Target, a PadR family transcriptional regulator from Eubacteriales: MANPKYGRHLPAFILLFLTKGSTYGSALLNRMKEEMPYNFSDGPAVYRALNELEKEEAVIAQWDTSAKGAAKKCYTITDKGMMMLTEFRKELDQLKKNMEYFLSEFDKIEDREENQ

Starting antibody Fv, numbered sequentially along each chain: VH: DVQLQESGPSLVKPSQTLSLTCSVTGDSISSDFWSWIRKFPGNRLEYMGYVLEDDVTIYNPSLKSRISITRDTSKNQYYLDLNSVTTEDTATYYCANFGLDYWGQGTLVTVSA VL: DIVLTQSPATLSVTPGNSVSLSCRASQSVYLSFHWYQQKSHESPRLLIKYVNQLQSGIPSRFSGSGSGTDFTLSINSVETEDFGMYFCQQTNGLVYTFGGGTKLEIK

Modelled complex:
């Protein structure tokens, strides 16, 4: 079973989007869907990641009852969340280098086939 | 205990570059993110920007063309460079960590012909 | 930029009385709102983070409240060491801003 990469790094993207301002979970999910090159919008996964980030104190939450309908939980990134985000940045930079290596080596396979 | 201390010139001429150093003791500069804040005459505070690891910086847009914040982990220092200063840049300059719970004592820099 | 407007600019109080300092944001800053104190010839001191989280070492007579755009710093029974400048700050988004300050002085 393949390990979904975007699931492993979902907390990083959540924190990244929260640096643009506090928001509630549904608005966050929509913004991620609209702005990211790949659609990995999965409501349950995003809310699970938000719960874990809150438990780790990387985000804090406040219930917003100002709009009609059910209250919505609004999330704010903390100083600890910013520090965790920079750790994620290092991990993603290393992953990027490995992906570039893979693609370069794959292109060499095509070159060998053409020169046969 | 983490301590921060600003150093640099107290007088700079207009159009020159204001350069300040923040020396950090009691912890490694690599363990936190580092900010510059200034206080103008009349008690107005301005958040100037901060440096993350590996030269990633966030600057106040009003300063973005003139400001540079850098660090040197081997000296446990980080720096402010503010280019093309005018008398309106006269202020007390503070270094602080990202969370603003540790501050230097502040250094007054006067920009005058 | 998000503008923070503090009022009043100066507040005169007799020690022992209670005061409230106001800060209004030009748009919602949610929980990304903080209070600082600066006494004469000292560096700023963080009092309260995230609206109402009193920082370690800060007396319990200080408290914060508010939401969205309207925030209040309350000092119960002002003591002589409390006189000085008070600044609000917002950190919602990439550009951080401070209010213009309220000077708390002896009446």
């Amino acid at each position: 079973m393949a390990n979904p990469k975007y699931g492993r790094h979902l907390p990083a993207f959540i924190l990244l989007f929260l640096t643009k301002g506090s928001t509630y979970g549904s608005a966050l999910l929509n913004r991620m869907k609209e702005e990211m090159p790949y659609n990995f919008s999965d409501g349950p996964a995003v809310y699970r990641a938000l719960n874990e980030l809150e438990k780790e104190e990387a985000v804090i939450a406040q219930w917003d009852t100002s709009a009609k309908g059910a209250a919505k939980k609004c999330y704010t990134i903390t100083d600890k969340g910013m520090m965790m985000l920079t750790e994620f940045r290092k991990e993603l930079d290393q992953l990027k280098k490995n992906m570039e290596y893979f693609l370069s080596e794959f292109d060499k396979i095509e070159d060998r086939e053409e020169n046969q | 205990d983490v301590q921060l201390q600003e150093s640099g010139p107290s007088l700079v001429k207009p159009s020159q570059t204001l350069s300040l150093t923040c020396s950090v003791t009691g912890d490694s500069i690599s363990s936190d993110f580092w900010s510059w804040i200034r206080k103008f005459p009349g008690n107005r505070l301005e958040y100037m920007g901060y440096v993350l690891e590996d030269d990633v910086t966030i600057y106040n847009p009003s300063l973005k063309s003139r400001i540079s914040i850098t660090r040197d982990t081997s000296k446990n220092q980080y720096y402010l460079d503010l280019n093309s200063v005018t008398t309106e840049d006269t202020a007390t300059y503070y270094c602080a960590n990202f969370g603003l719970d540790y501050w230097g004592q502040g250094t007054l820099v006067t920009v005058s012909a | 930029d998000i503008v923070l407007t503090q009022s009043p600019a100066t507040l005169s109080v007799t020690p022992g009385n209670s005061v409230s300092l106001s800060c209004r944001a030009s748009q919602s800053v949610y929980l990304s709102f903080h209070w600082y104190q600066q006494k004469s010839h000292e560096s700023p001191r963080l009092l309260i983070k995230y609206v109402n989280q009193l920082q370690s070492g800060i007396p319990s007579r200080f408290s914060g409240s508010g939401s969205g755009t309207d925030f209040t710093l309350s000092i119960n029974s002002v003591e002589t060491e409390d006189f000085g400048m008070y600044f609000c700050q917002q950190t919602n988004g990439l550009v951080y801003t401070f209010g213009g300050g309220t000077k708390l002085e002896i009446k």

All structures were computed, and the effect of each mutation was inferred from those predictions rather than measured.

## Variant 1

Light-chain Y30H, L31V and Y50W together were predicted to destabilize the complex severely. In the parent sequence, Y30 in CDR-L1 lay against target S22 and C74, and L31 covered target strand residues I60, Q62 and T76. Y50 in CDR-L2 met target I60 and T78 and hydrogen-bonded to the D79 backbone. The variant could not be placed reliably on the target, and no single mutation could be blamed.

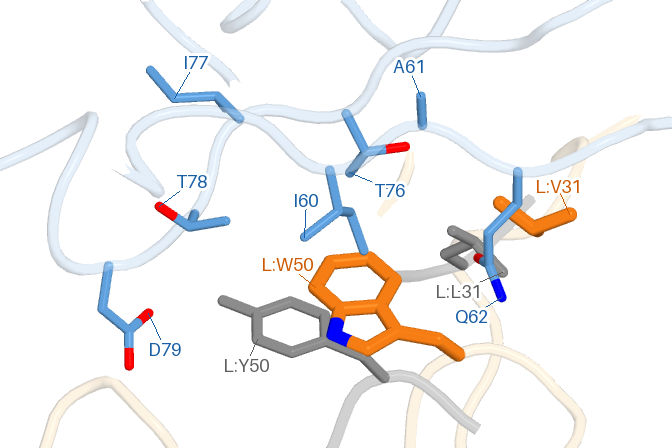
Light-chain Y50W and L31V near target I60, Q62, T76 and D79, with old side chains gray, new ones orange and the target blue. In every panel, a dashed line is a polar contact in that particular model; a bond that most other predictions lack is treated as absent in the text.

## Variant 2

Pairing light-chain Y50W with G93E was expected to hurt greatly, and left the binding mode uncertain. Tryptophan removed the tyrosine hydroxyl and added bulk beside target I60 and T78. G93 in CDR-L3 had only grazed target T19, K20 and G21, where glutamate may not have fitted.

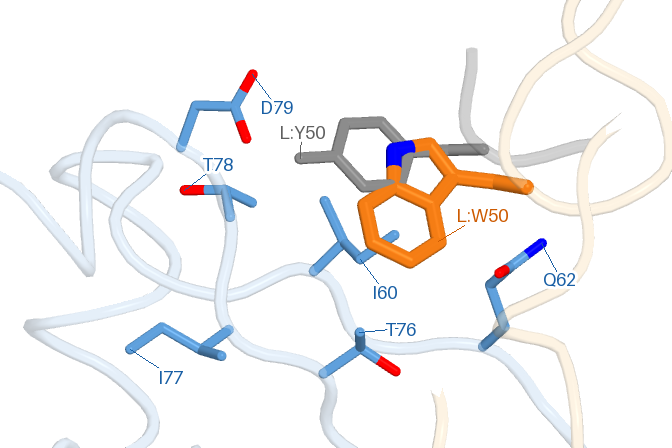
Light-chain Y50W beside target I60, T78 and D79.

## Variant 3

With heavy-chain F98R and light-chain S32A, the antibody was predicted to bind better. F98 in CDR-H3 had rested against target helix residues D79 and M82. Arginine kept the M82 contact and added a salt bridge to D79, a plausible source of the gain, although heavy-chain D101 now also sat near that like-charged aspartate. In CDR-L1, S32 had brushed target S22 and T76, and alanine brushed only T76. Both mutations entered the parent sequence.

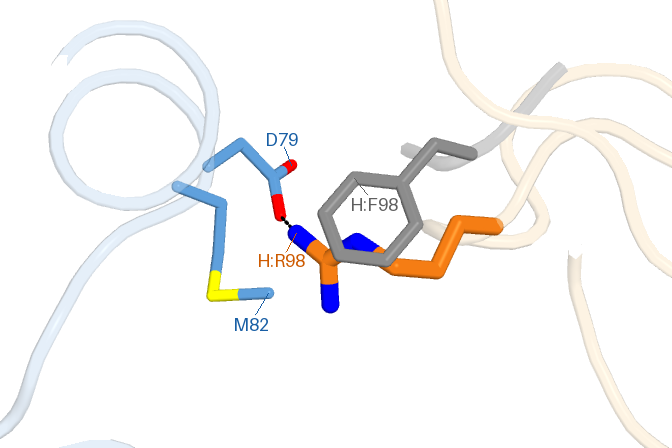
Heavy-chain F98R with target D79 and M82.

## Variant 4

Heavy-chain Y50R with light-chain Y50F and N92L was predicted to be strongly deleterious. Heavy-chain Y50 in CDR-H2 had scarcely reached target M82, while light-chain Y50 lay against target I60. N92 in CDR-L3 had hydrogen-bonded to target S22, including its backbone, which a leucine side chain cannot do. No dependable structure emerged to separate these effects.

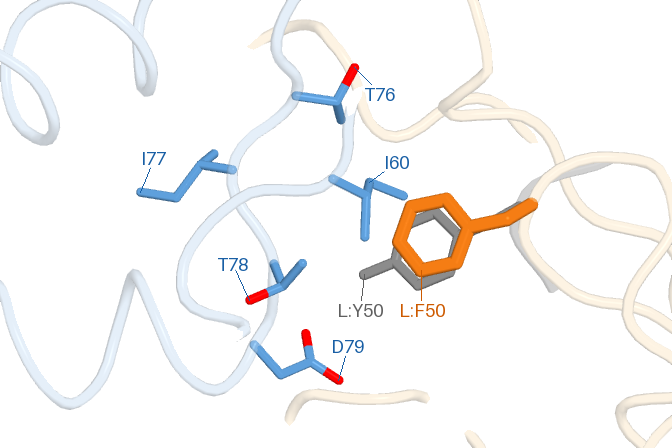
Light-chain Y50F near target I60, T78 and D79, with the variant laid onto the parent's pose.

## Variant 5

Combining heavy-chain G99I and light-chain Y30S was predicted to impair binding badly, with no trustworthy placement on the target. Serine removed the ring that had covered target S22 and C74. Isoleucine put a branched, nonpolar group into CDR-H3 where glycine had just skirted target D79.

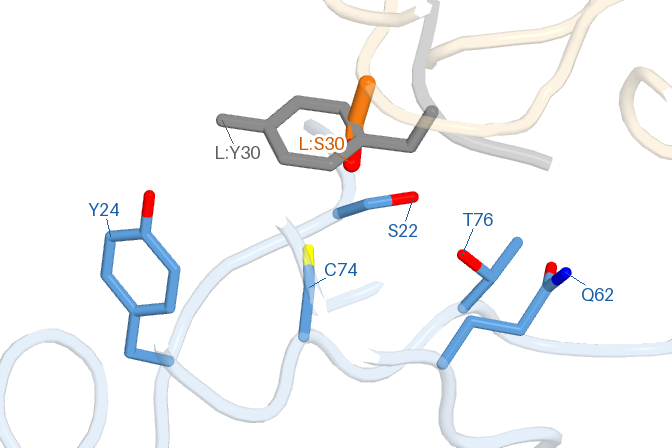
Light-chain Y30S near target S22 and C74.

## Variant 6

Heavy-chain D54K was predicted to be roughly neutral. Neither side chain at this CDR-H2 position held a consistent contact with the target, which may explain why reversing the charge mattered little. The parent sequence was retained.

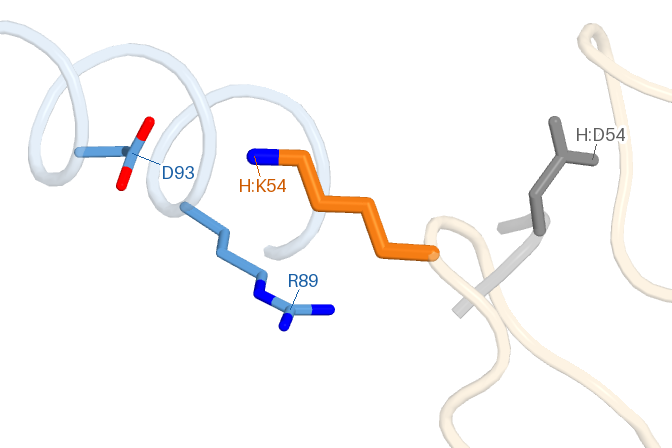
Heavy-chain D54K near target R89 and D93.

## Variant 7

Light-chain Y50D alone was predicted to destabilize the complex greatly, and no reliable pose was found. Tyrosine had lain against target I60. Aspartate probably offered that hydrophobic residue too little surface while bringing negative charge toward target D79.

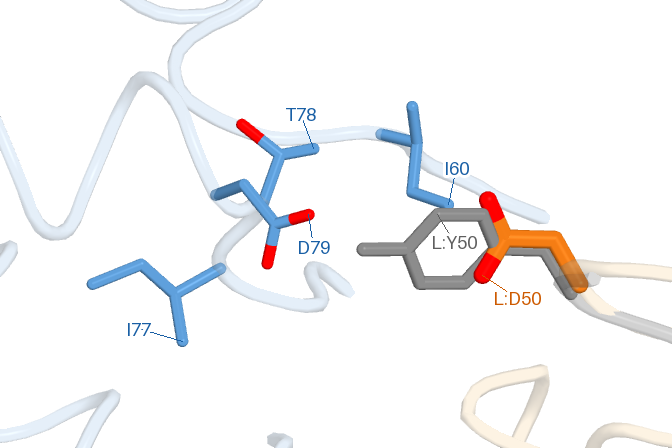
Light-chain Y50D near target I60 and D79, with the variant superimposed on the parent's pose.

## Variant 8

The variant carrying heavy-chain L52I and light-chain Y30P was predicted to bind far worse. L52 in CDR-H2 had made only glancing contact with target M82 and T86. Proline removed the aromatic contact with target S22 and C74 and may have distorted CDR-L1, though the pose was too uncertain to tell.

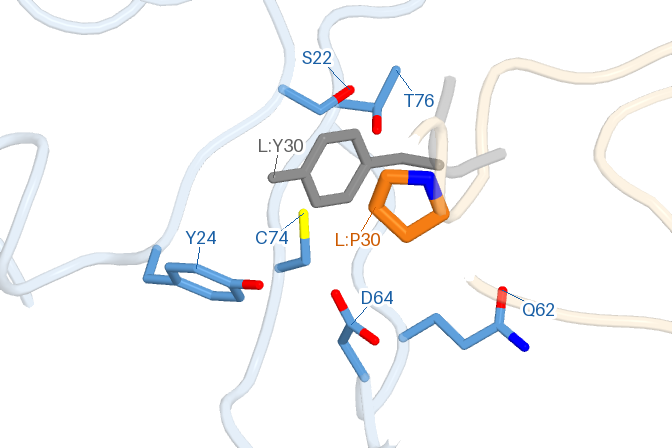
Light-chain Y30P near target S22 and C74.

## Variant 9

Heavy-chain S30T and I58L together with light-chain N52S were predicted to improve binding. These positions, in CDR-H1, CDR-H2 and CDR-L2 respectively, had no persistent target contact before or after, so the contacts did not explain the gain. All three mutations were carried forward.

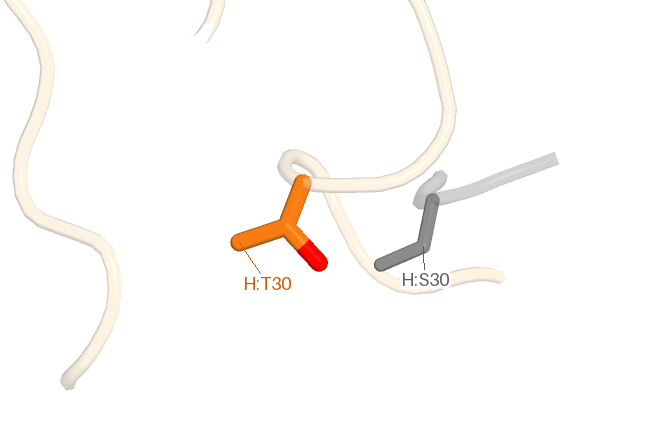
Heavy-chain S30T, with no target residue close enough to draw.

## Variant 10

Heavy-chain R98M and G99Q plus light-chain N92Y were expected to hurt severely, and the model settled on no clear arrangement. Methionine could not keep arginine's salt bridge to target D79, and glutamine added bulk beside the same aspartate. Tyrosine replaced the small amide that had hydrogen-bonded to target S22.

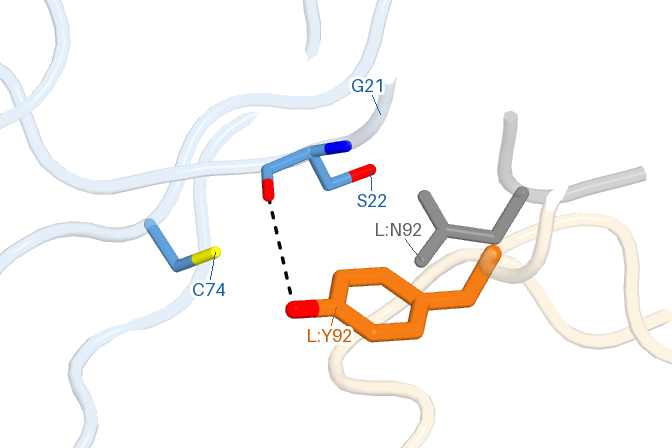
Light-chain N92Y near target G21, S22 and C74.

## Variant 11

Heavy-chain D54G with light-chain L31W was predicted to be highly deleterious. In the current parent sequence, D54 formed a salt bridge with target R89, which glycine lost. L31 had nestled against target I60, A61, Q62 and T76, whereas tryptophan reached only Q62 and D64, suggesting that it was too large for the leucine's site. The earlier tolerance of D54K pointed toward L31W, but that test used a different parent.

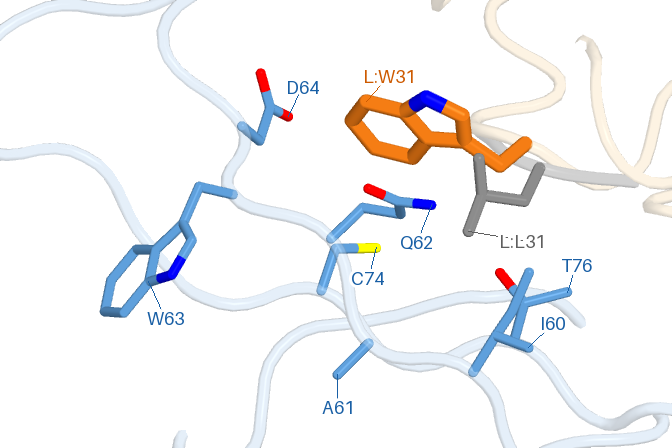
Light-chain L31W among target I60, A61, Q62, D64 and T76.

## Variant 12

On its own, heavy-chain G99H was predicted to impair binding sharply. Glycine had only skimmed target D79, while histidine pressed against it and formed a hydrogen bond. Heavy-chain D55 also gained a salt bridge to target R89, and V56 a contact with it. These additions did not explain the loss; CDR-H3 may need glycine's small size or backbone freedom.

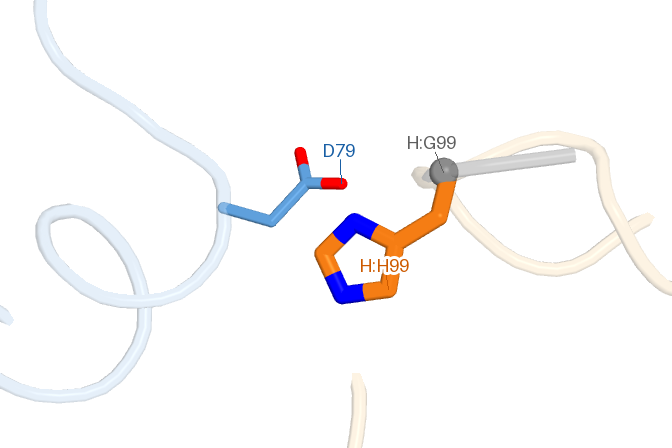
Heavy-chain G99H beside target D79.

## Variant 13

Heavy-chain Y50W was predicted to stabilize the complex. Tyrosine had been in marginal contact with target M82, and tryptophan had no consistent target contact at all. Any benefit was presumably indirect, perhaps through support of the neighboring loops. The mutation joined the parent sequence.

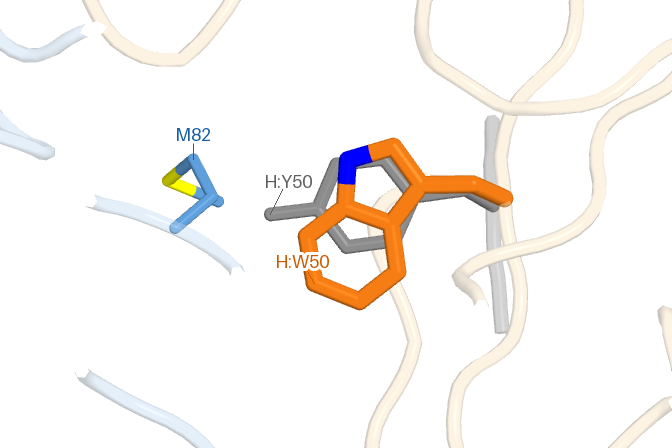
Heavy-chain Y50W near target M82.

## Variant 14

With heavy-chain F33V, E53Y and G99Y, the antibody was predicted to bind much worse and could not be positioned with confidence. F33 in CDR-H1 had covered target M82, M83 and T86, a helix face that valine was probably too small to span. E53Y removed a CDR-H2 salt bridge to target R89, and G99Y again put bulk beside target D79.

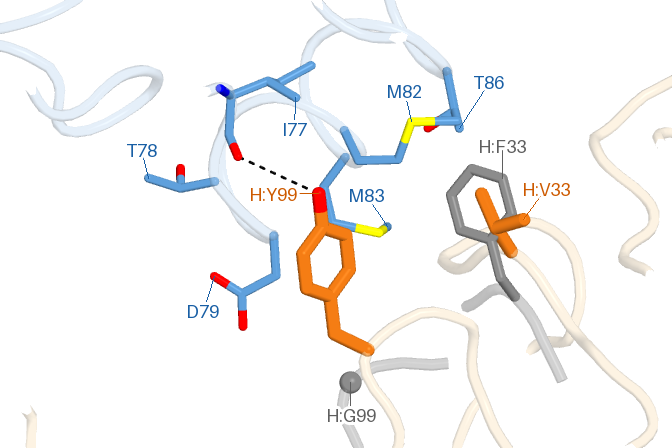
Heavy-chain G99Y and F33V near target D79, M82, M83 and T86.

## Variant 15

Heavy-chain G99H, now in the parent carrying heavy-chain W50, was predicted to be deleterious, though less so than before. Histidine made fuller contact with target D79 than glycine had, this time without a hydrogen bond, and heavy-chain D101 no longer sat near D79. Relief of that like-charge pairing evidently did not make up for losing glycine.

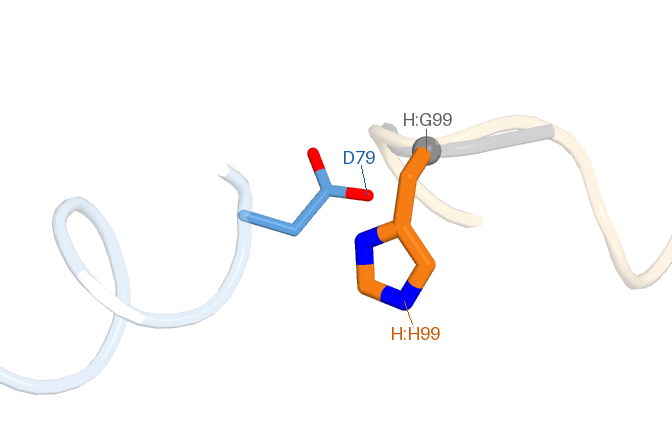
Heavy-chain G99H next to target D79.

## Variant 16

Heavy-chain L52H and V56Q with light-chain L31M were expected to hurt. H52 kept leucine's contact with target T86 and added a hydrogen bond, Q56 engaged target R89 more fully than valine had, and light-chain L94 gained contact with target K20. However, M31 lost target A61 while keeping I60, Q62 and T76, and light-chain Y50 lost a hydrogen bond to target D79. These light-chain losses may have outweighed the gains.

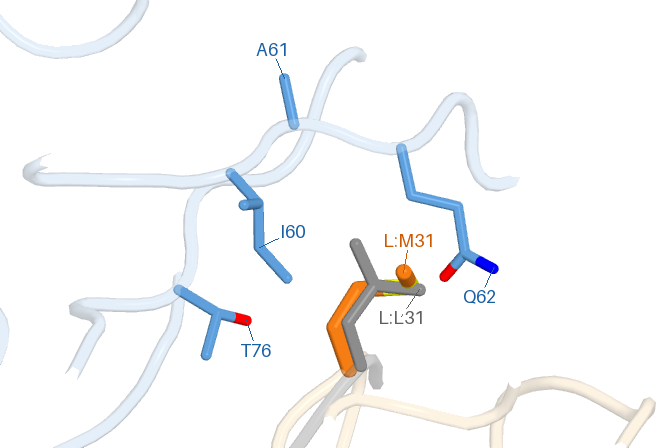
Light-chain L31M with target I60, A61, Q62 and T76.

## Variant 17

Heavy-chain R98F with light-chain Y30F and N92D was predicted to impair binding. F30 preserved the contacts with target S22 and C74, and D92 preserved the hydrogen bonding to S22. F98 still touched target D79 and M82 but gave up the salt bridge, and heavy-chain D101 was no longer close to D79. The lost bridge was the likeliest cause, consistent with variant 3, although position 98 was never changed alone.

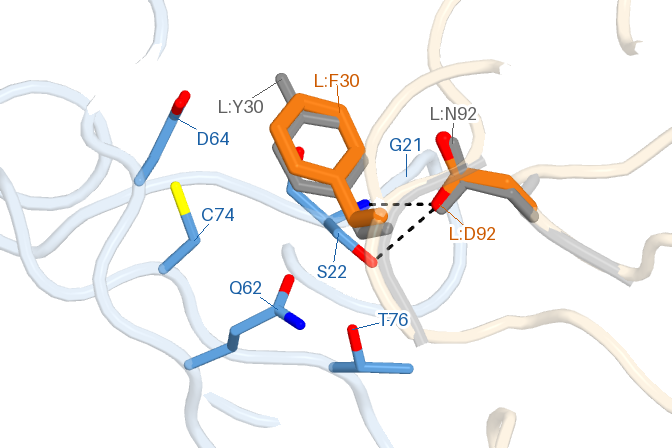
Light-chain Y30F and N92D near target G21, S22 and C74.

## Final design and target preferences

The best design was variant 13, carrying heavy-chain S30T, Y50W, I58L and F98R and light-chain S32A and N52S. Its interface was modelled with confidence, and it was predicted to bind far better than the starting antibody.

Final sequence: VH: DVQLQESGPSLVKPSQTLSLTCSVTGDSITSDFWSWIRKFPGNRLEYMGWVLEDDVTLYNPSLKSRISITRDTSKNQYYLDLNSVTTEDTATYYCANRGLDYWGQGTLVTVSA VL: DIVLTQSPATLSVTPGNSVSLSCRASQSVYLAFHWYQQKSHESPRLLIKYVSQLQSGIPSRFSGSGSGTDFTLSINSVETEDFGMYFCQQTNGLVYTFGGGTKLEIK

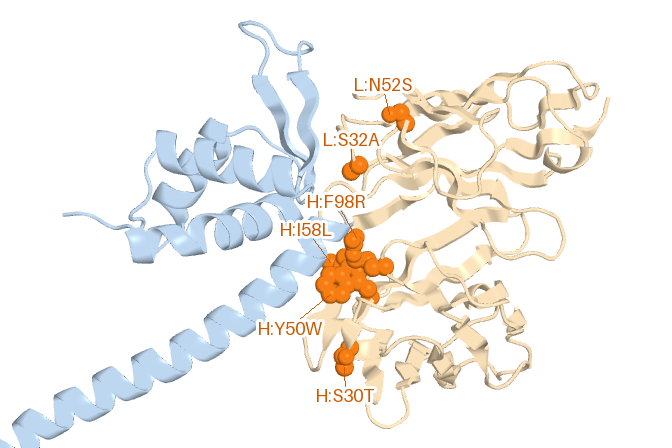
The final complex, with the target pale blue, the antibody pale orange and side chains that differ from the start as orange spheres.

The predictions favored surrounding target D79 with positive charges and hydrogen-bond donors: heavy-chain R98, light-chain framework K49 and light-chain Y50. Along the same helix, target M82, M83 and T86 were covered by hydrophobic heavy-chain F33 and L52, and target R89 paired with acidic heavy-chain E53.

On the target's strands and adjacent loop, the models favored tyrosine at light-chain 50 against I60 and T78, leucine at light-chain 31, an aromatic ring at light-chain 30 over S22 and C74, and a small hydrogen-bonding residue at light-chain 92 for S22. Most of these preferences rested on combined mutations.

The clearest things to avoid were aspartate at light-chain 50 and histidine at heavy-chain 99, where every replacement of glycine tried came with worse predicted binding. Extra contacts did not guarantee a better prediction, while conservative changes outside the direct interface, such as heavy-chain Y50W, sometimes improved it.